# Mutating a minibinder against acyl carrier protein

The surface that this binder covered was a mostly helical patch on acyl carrier protein from Pseudomonadota. Valines and an isoleucine lay there among acidic and polar side chains, while neighbouring loops supplied an arginine and a tyrosine. The binder, a 94-residue miniprotein, faced the patch with its second and third helices.

Target sequence: MSDTPATPLSRDQIEADLCTILTDMTTDWDLEYDEPINGETRLMADLAFESIDVVQLVVAIEGHFKKRQMHFEHLLMVDGRYVQELQVKQISEFLEKALAA

Starting binder sequence: SLEEILRRFRELLERVRREISGDSEEDRRFRRIMSKALKVMEELLEVYREEPGESAKENFSIALGFLYDLYEEFGGNEEIEEAIDIFREFLEEL

The two are predicted to dock like this:
């Protein structure tokens, strides 16, 4: 029995939710970045993410979409090392695939 | 207890704030990183209490991996090593 909606979430819908999550996470960070968050936004360079903040983002994503075990290591690790930068569109692309499975 | 482990992390953070109290960008960044690590532990604990299981362990393992990377970046920093020890102890109690 499937709990998925009749229509899978679009990448645009996922990305909009991601931008809201990121806005909420960074509300009290005193960022100089004052542009709207969108698919081109870079977590480290634009939002001043430290690597550990990515875990907080993972937790927020899992809670929002109510899905666990999406295998975030596939997004976060390349050749046994954690990535140095992520754009929002990379995360939304990953989530589109993970939520459709 | 998980509460006692979390209290130990809070005490570590207070020590970091006291001992690494300068206004340099490096010192401010380090204090910020340690604060974020505590916030992550609190959120992971909250998730664990709601849904105990492998998903919580996976997320703690990811966090631990990032802490090891930070340990290397900061040249074997003792406060990060202590944070790693607390996270590992927490993971063992899950």
């Amino acid at each position: 029995m499937s709990d998925t909606p009749a229509t899978p979430l679009s990448r645009d819908q996922i990305e909009a939710d991601l931008c809201t999550i990121l806005t909420d996470m960074t509300t009290d960070w005193d960022l100089e970045y004052d542009e709207p968050i969108n698919g081109e936004t870079r977590l480290m360079a634009d939002l001043a993410f430290e690597s550990i903040d990515v875990v907080q983002l993972v937790v927020a994503i899992e809670g929002h979409f109510k899905k666990r075990q999406m295998h975030f290591e596939h997004l976060l690790m390349v050749d046994g090392r954690y990535v140095q930068e992520l754009q929002v569109k990379q995360i939304s692309e990953f989530l589109e695939k993970a939520l459709a499975a | 207890s998980l509460e006692e482990i979390l209290r130990r992390f809070r005490e570590l953070l207070e020590r970091v704030r006291r001992e690494i109290s300068g206004d340099s960008e490096e010192d401010r960044r380090f204090r910020r990183i340690m604060s974020k690590a505590l916030k992550v532990m609190e959120e992971l604990l909250e998730v664990y209490r709601e849904e105990p299981g492998e998903s919580a362990k996976e997320n703690f393992s990811i966090a631990l991996g990032f802490l090891y990377d930070l340990y290397e970046e900061f040249g074997g920093n003792e406060e990060i090593e202590e944070a790693i020890d607390i996270f590992r102890e927490f993971l063992e109690e899950l």

Every structure and every change in binding described here was computed, and none was checked by experiment. At each step, a script mutated the working design, meaning the best one found so far, and the result was compared with it.

## Step 1: K39F

With K39F in place, the binder was predicted to bind the target worse. The lysine, on helix 2, had rested against target Q56, whereas the phenylalanine found no lasting partner. Binder R29 also stopped packing against target E50. These losses may explain the decline, and the mutation was dropped.

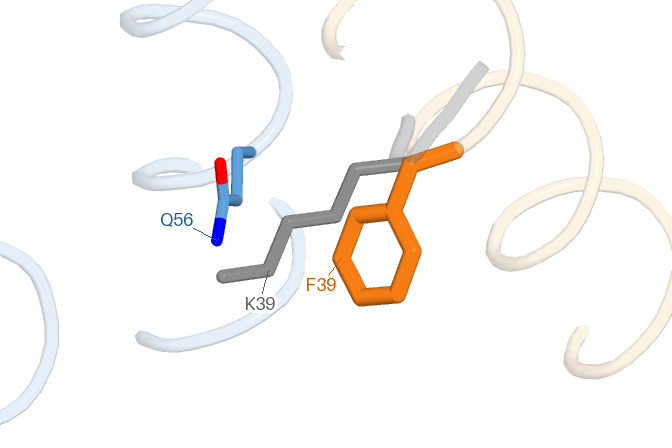
K39F beside target Q56, with the old side chain in gray, the new one in orange and the target in blue. Here and below, any dashes link polar atoms that lie close in one sampled model; only those that persist from model to model count as bonds in the text.

## Step 2: F66L

In the F66L mutant, predicted binding was enhanced. The phenylalanine on helix 3 had touched target S51, V54, V55 and Y82. Leucine kept S51 and Y82 but exchanged the two valines for I52. A smaller, branched hydrophobic side chain may have settled more comfortably here, even with fewer neighbours. F66L entered the working design.

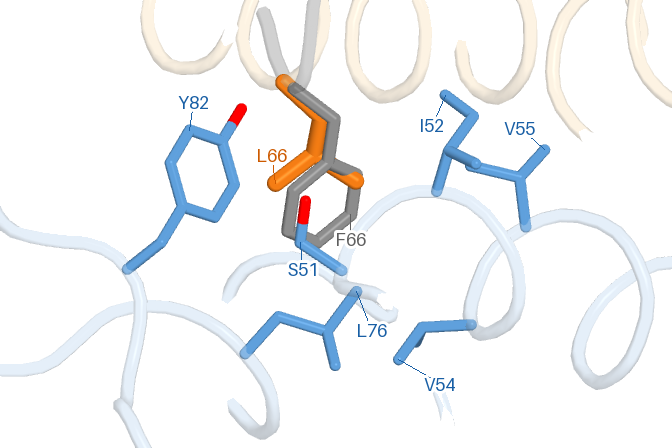
F66L among target S51, I52, V54, V55, L76 and Y82.

## Step 3: N59F

The N59F variant was modelled as a far weaker binder than the working design. The asparagine on helix 3 had made a hydrogen bond to target E62, which a phenylalanine side chain cannot do. The mutant could not be placed reliably on the target, however, so there were no new contacts to establish a cause. Asparagine stayed.

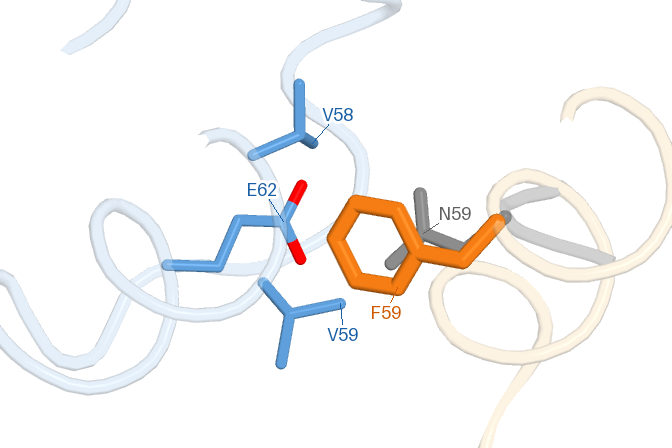
N59F with target V58, V59 and E62.

## Step 4: E43L

Carrying E43L, the binder was expected to hold the target better. The glutamate on helix 2 had only grazed target Q56, while leucine lay against both Q56 and V59. Replacing a charge with a nonpolar side chain probably let the helix cover that valine more favorably. E43L was carried forward alongside F66L.

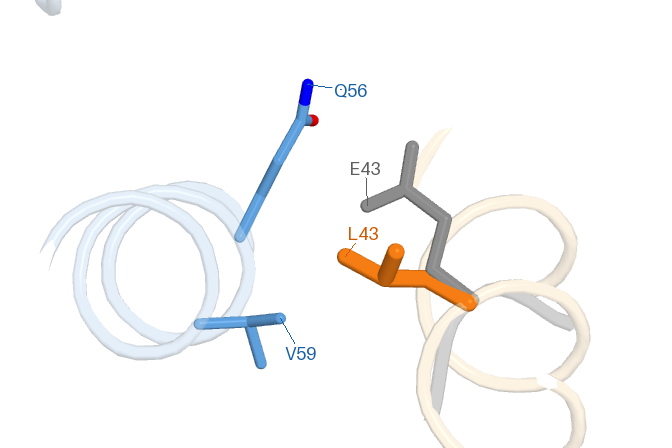
E43L facing target Q56 and V59.

## Step 5: L66F

The L66F reversion diminished computed binding. Phenylalanine recovered target V54 and V55 but gave up I52, and the neighbouring binder residue L67 lost its hold on I52 too. This mirrored step 2 and suggested that covering the target's isoleucine mattered more here than reaching the valines. Leucine was retained.

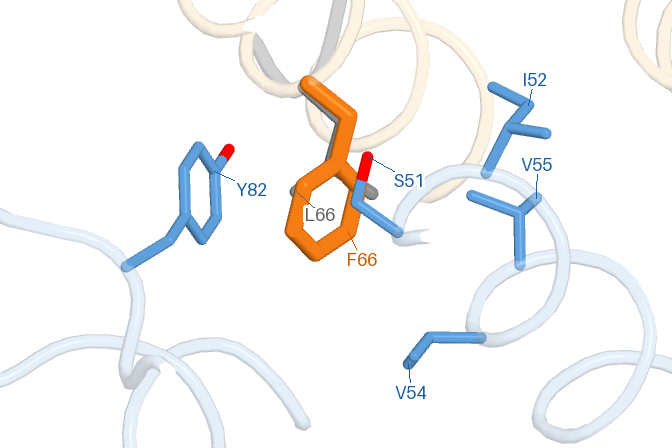
L66F near target S51, I52, V54, V55 and Y82.

## Step 6: K36R/L66E

The K36R/L66E variant was a weaker binder than the working design in the prediction. On helix 2, arginine preserved the lysine's salt bridge to target D53, traded packing on E50 for W29, and hydrogen-bonded to the backbone of target A48. Binder I62 also picked up target V55.

Glutamate at 66 touched the same target residues as leucine: S51, I52 and Y82. Putting a charge in that largely nonpolar setting may have outweighed the added contacts, although neither mutation was tested alone. Both were discarded.

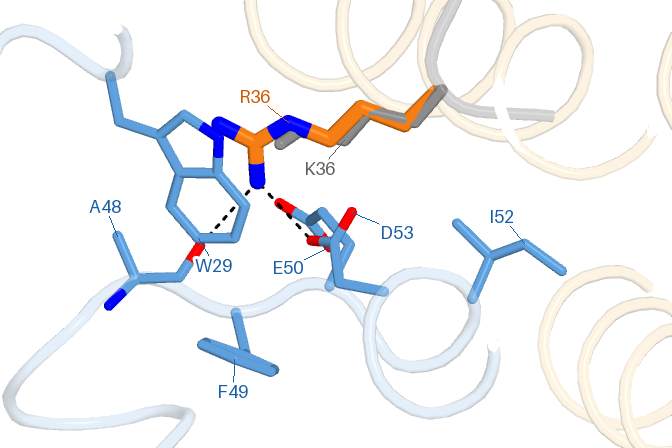
K36R with target W29, A48, F49, E50, I52 and D53.

## Step 7: E51D

With E51D in place, the binder was predicted to bind about as well as before. This loop residue formed a salt bridge with target R68 as either glutamate or aspartate, so the pairing apparently tolerated a shorter side chain. The working design kept glutamate.

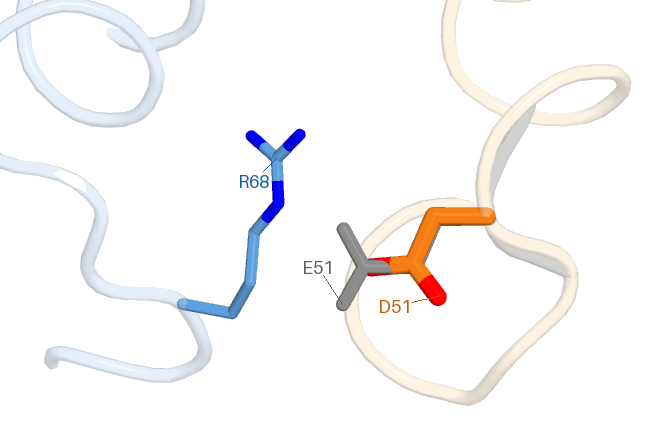
E51D opposite target R68.

## Step 8: I62M

Modelled binding was essentially preserved in the I62M mutant. Isoleucine on helix 3 had leaned on target L76 and Y82. The more flexible methionine kept Y82 and reached V55 and V58 in place of L76. It looked like an even exchange of hydrophobic contacts, and it was not adopted.

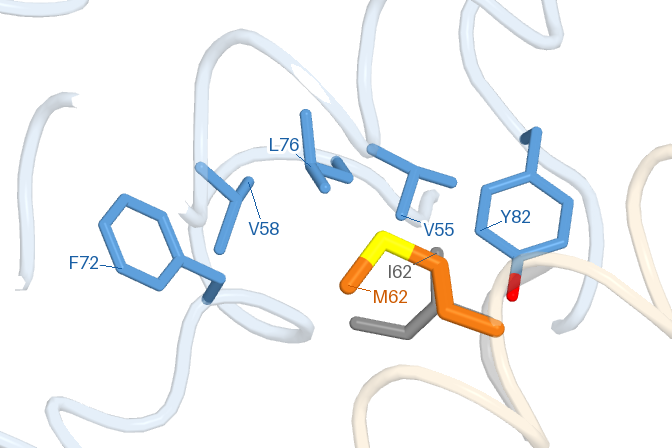
I62M among target V55, V58, F72, L76 and Y82.

## Step 9: S1G/L66F

The S1G/L66F variant was computed to be a much weaker binder than the working design. Neither serine nor glycine at the binder's N terminus made a lasting contact with the target. Phenylalanine again swapped target I52 for V54 and V55, and binder L67 again let go of I52, although binder K36 gained it. Binder E58 also came near target E73, bringing two negative charges together.

That repulsion may have added to the cost, but the contacts did not clearly explain why the fall was larger than in step 5. Neither mutation was kept.

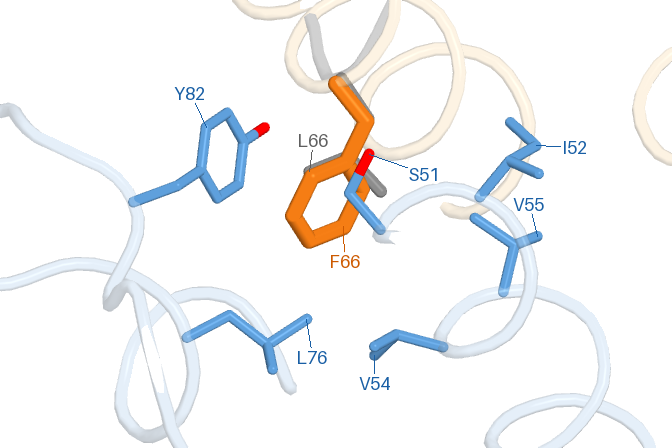
L66F with target S51, I52, V54, V55, L76 and Y82.

## Step 10: E54G/N59F

With E54G/N59F, the binder was predicted to bind the target better. The loop glutamate at 54 had only brushed target Q69, and glycine made no persistent contact. Phenylalanine at 59 gave up the asparagine's hydrogen bond but nestled against target V58, V59, E62 and F72. Binder S55 left target R68 and took over hydrogen bonding to E62. Elsewhere, binder A63 lost target V55, and binder E58 approached the similarly charged target E73.

N59F alone had fared very poorly in step 3, before E43L was present. Glycine may have loosened the loop enough for the ring to settle onto hydrophobic surface, but the changed background could also have mattered. The two mutations joined the working design as a pair.

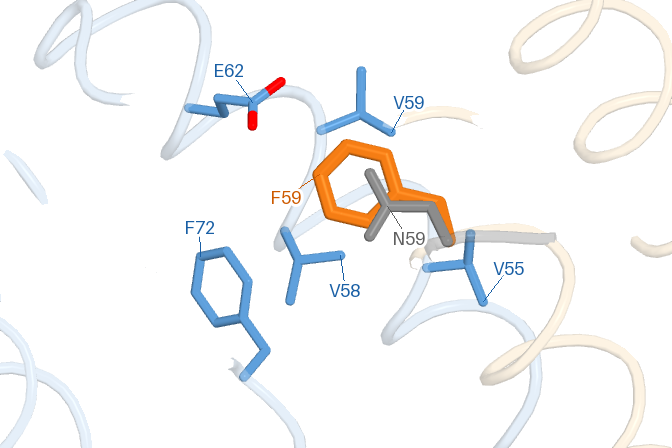
N59F among target V55, V58, V59, E62 and F72.

## Step 11: A37S

The A37S mutation left predicted binding about where it was. Alanine and serine at this helix 2 position both made only glancing contact with target I52, so the added hydroxyl seemingly had little to act on. Alanine remained.

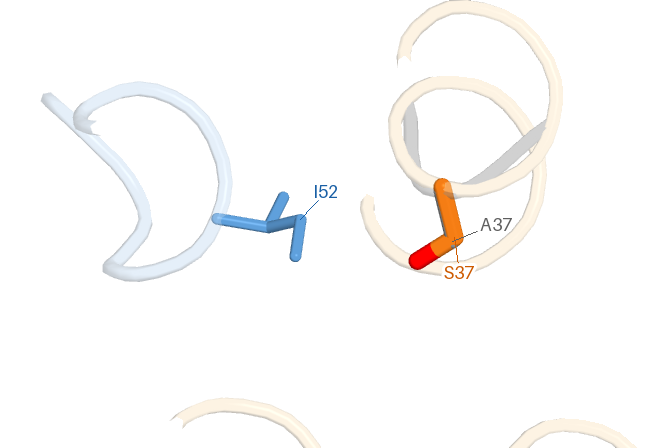
A37S beside target I52.

## Step 12: L44E/E51D

The L44E/E51D variant was modelled as a far weaker binder than the working design. Binder L44, on helix 2, had covered target V55, and binder E51 had paired with target R68. No dependable bound arrangement emerged for the mutant. Because E51D alone had been neutral in step 7, the likelier cause was L44E, which put a charge where leucine had met a valine. The pair was rejected.

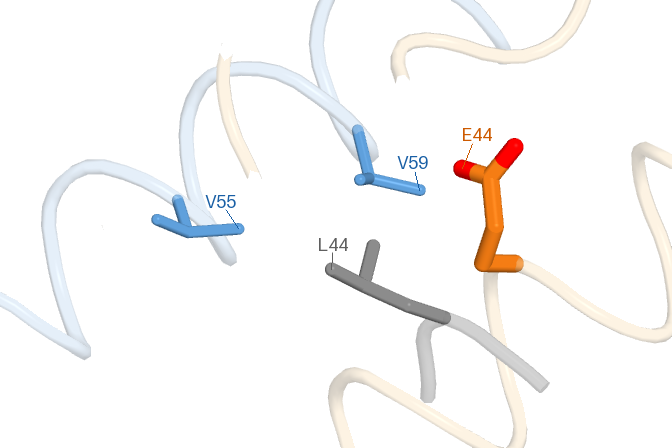
L44E with target V55 and V59.

## Step 13: K39F

With K39F on this newer background, the binder was expected to bind much the same. The lysine by now had no stable target partner, and phenylalanine rested on target Q56. Unlike in step 1, there was no lysine contact to lose, which may explain the different outcome. The new contact brought no clear benefit, so lysine stayed.

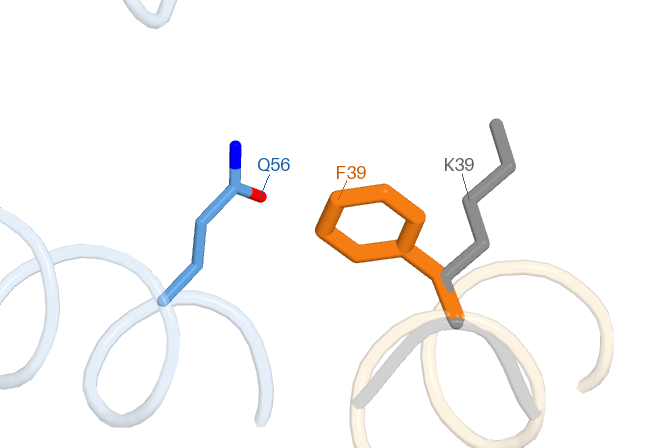
K39F next to target Q56.

## Step 14: L43W

Computed binding was sharply diminished in the L43W mutant. Tryptophan touched target Q56 and V59 just as leucine had, so the contact partners alone did not explain the drop. Taken with step 4, it suggested that the site suited a moderately sized nonpolar side chain and had too little room for an indole ring. Leucine was kept.

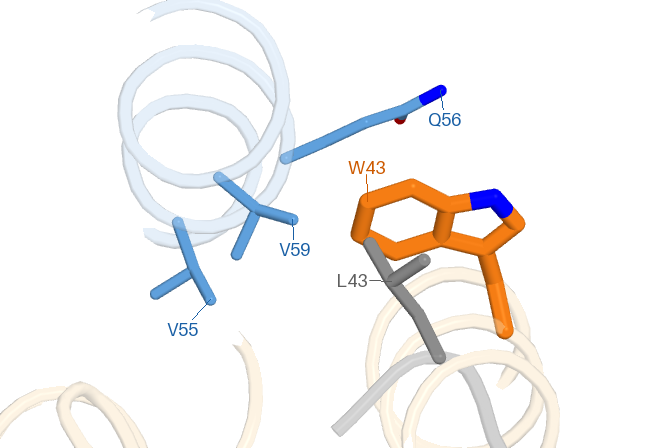
L43W with target V55, Q56 and V59.

## Step 15: K36A/L66F

The K36A/L66F variant was about level with the working design in predicted binding. Lysine had packed against target E50, I52 and D53 and formed a salt bridge with D53. Alanine merely skimmed I52 and D53, but binder R32 supplied a replacement bridge to D53.

Phenylalanine at 66 added target V54 and V55, this time without losing I52. Keeping both the isoleucine contact and a partner for the aspartate may explain why the pair broke even. It was not carried forward.

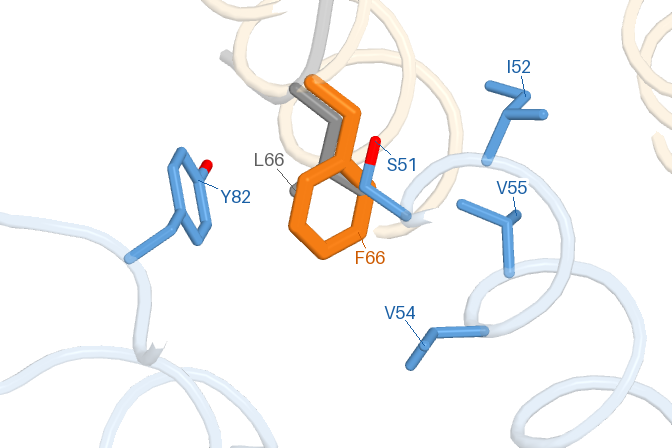
L66F among target S51, I52, V54, V55 and Y82.

## Step 16: E51D

With E51D introduced again, the binder was predicted to bind about equally well. Aspartate maintained the salt bridge to target R68, while binder I62 lost its contact with target Y82 at no evident cost. As in step 7, either acid seemed to serve, and glutamate stayed.

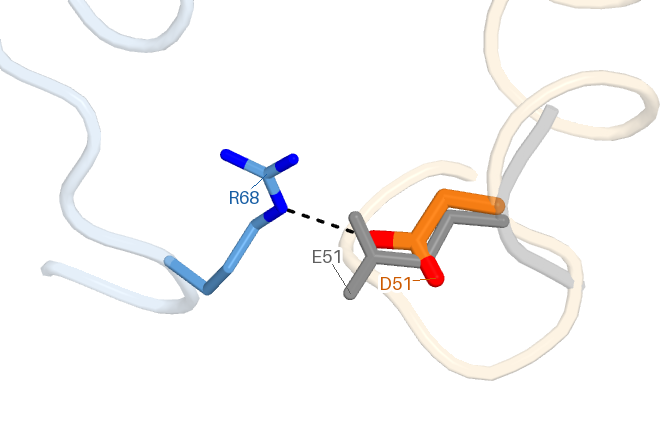
E51D beside target R68.

## Step 17: R28K

Modelled binding was roughly preserved in the R28K mutant. Neither arginine nor lysine at this helix 2 position engaged the target steadily, and the positive charge was conserved, so the interface probably felt little change. The mutation was not adopted.

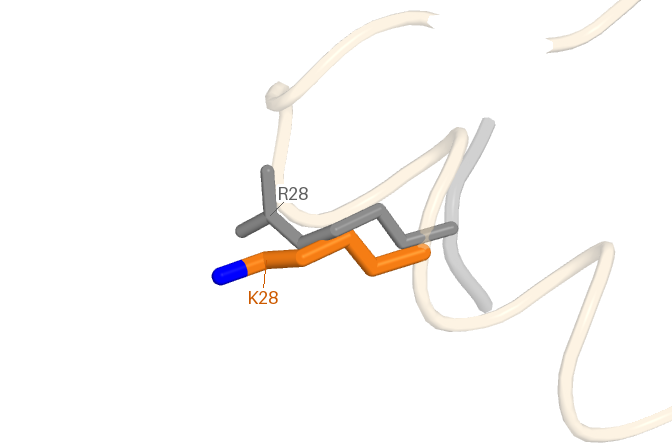
R28K, with no target residue near enough to be drawn.

## The final design: E43L/E54G/N59F/F66L

The best design overall was the one reached in step 10. It was predicted to bind far better than the starting design, and its interface was modelled with confidence.

Final binder sequence: SLEEILRRFRELLERVRREISGDSEEDRRFRRIMSKALKVMELLLEVYREEPGGSAKEFFSIALGLLYDLYEEFGGNEEIEEAIDIFREFLEEL

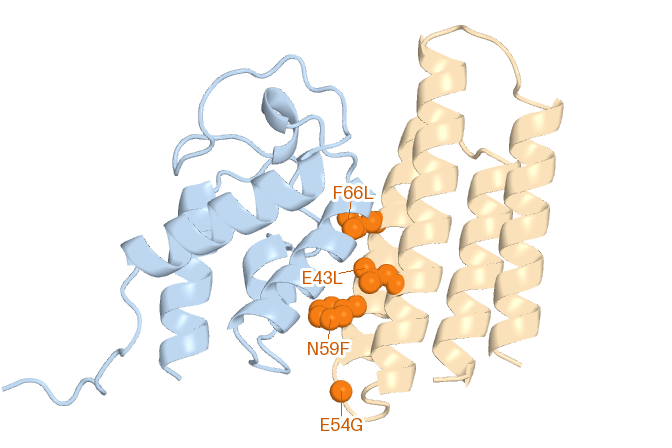
The whole final complex, with the target in pale blue, the binder in pale orange and the side chains changed by E43L/E54G/N59F/F66L as orange spheres.

## What this target wants from a binder

The predictions favored well-fitted hydrophobic side chains over the target's nonpolar patch. On binder helix 2, V40 and L44 covered target V55, while L43 and V47 covered target V59. On helix 3, I62 met target L76 and Y82, with methionine an equal alternative, and L66 and L67 held target I52. Binder F59 reached target V58, V59 and F72, but was favored only in a design that also had G54 and L43.

Around that patch, the favored design offered complementary polar groups. Binder R29 and R32 paired with target E50, and binder K36 with target D53. Binder S55 hydrogen-bonded to target E62, and either acid at binder position 51 could pair with target R68.

The predictions argued against tryptophan at binder position 43, and against phenylalanine at 66 when it cost the contact with target I52. Acidic side chains at binder positions 44 and 66 also looked worth avoiding, although that evidence came from double mutants.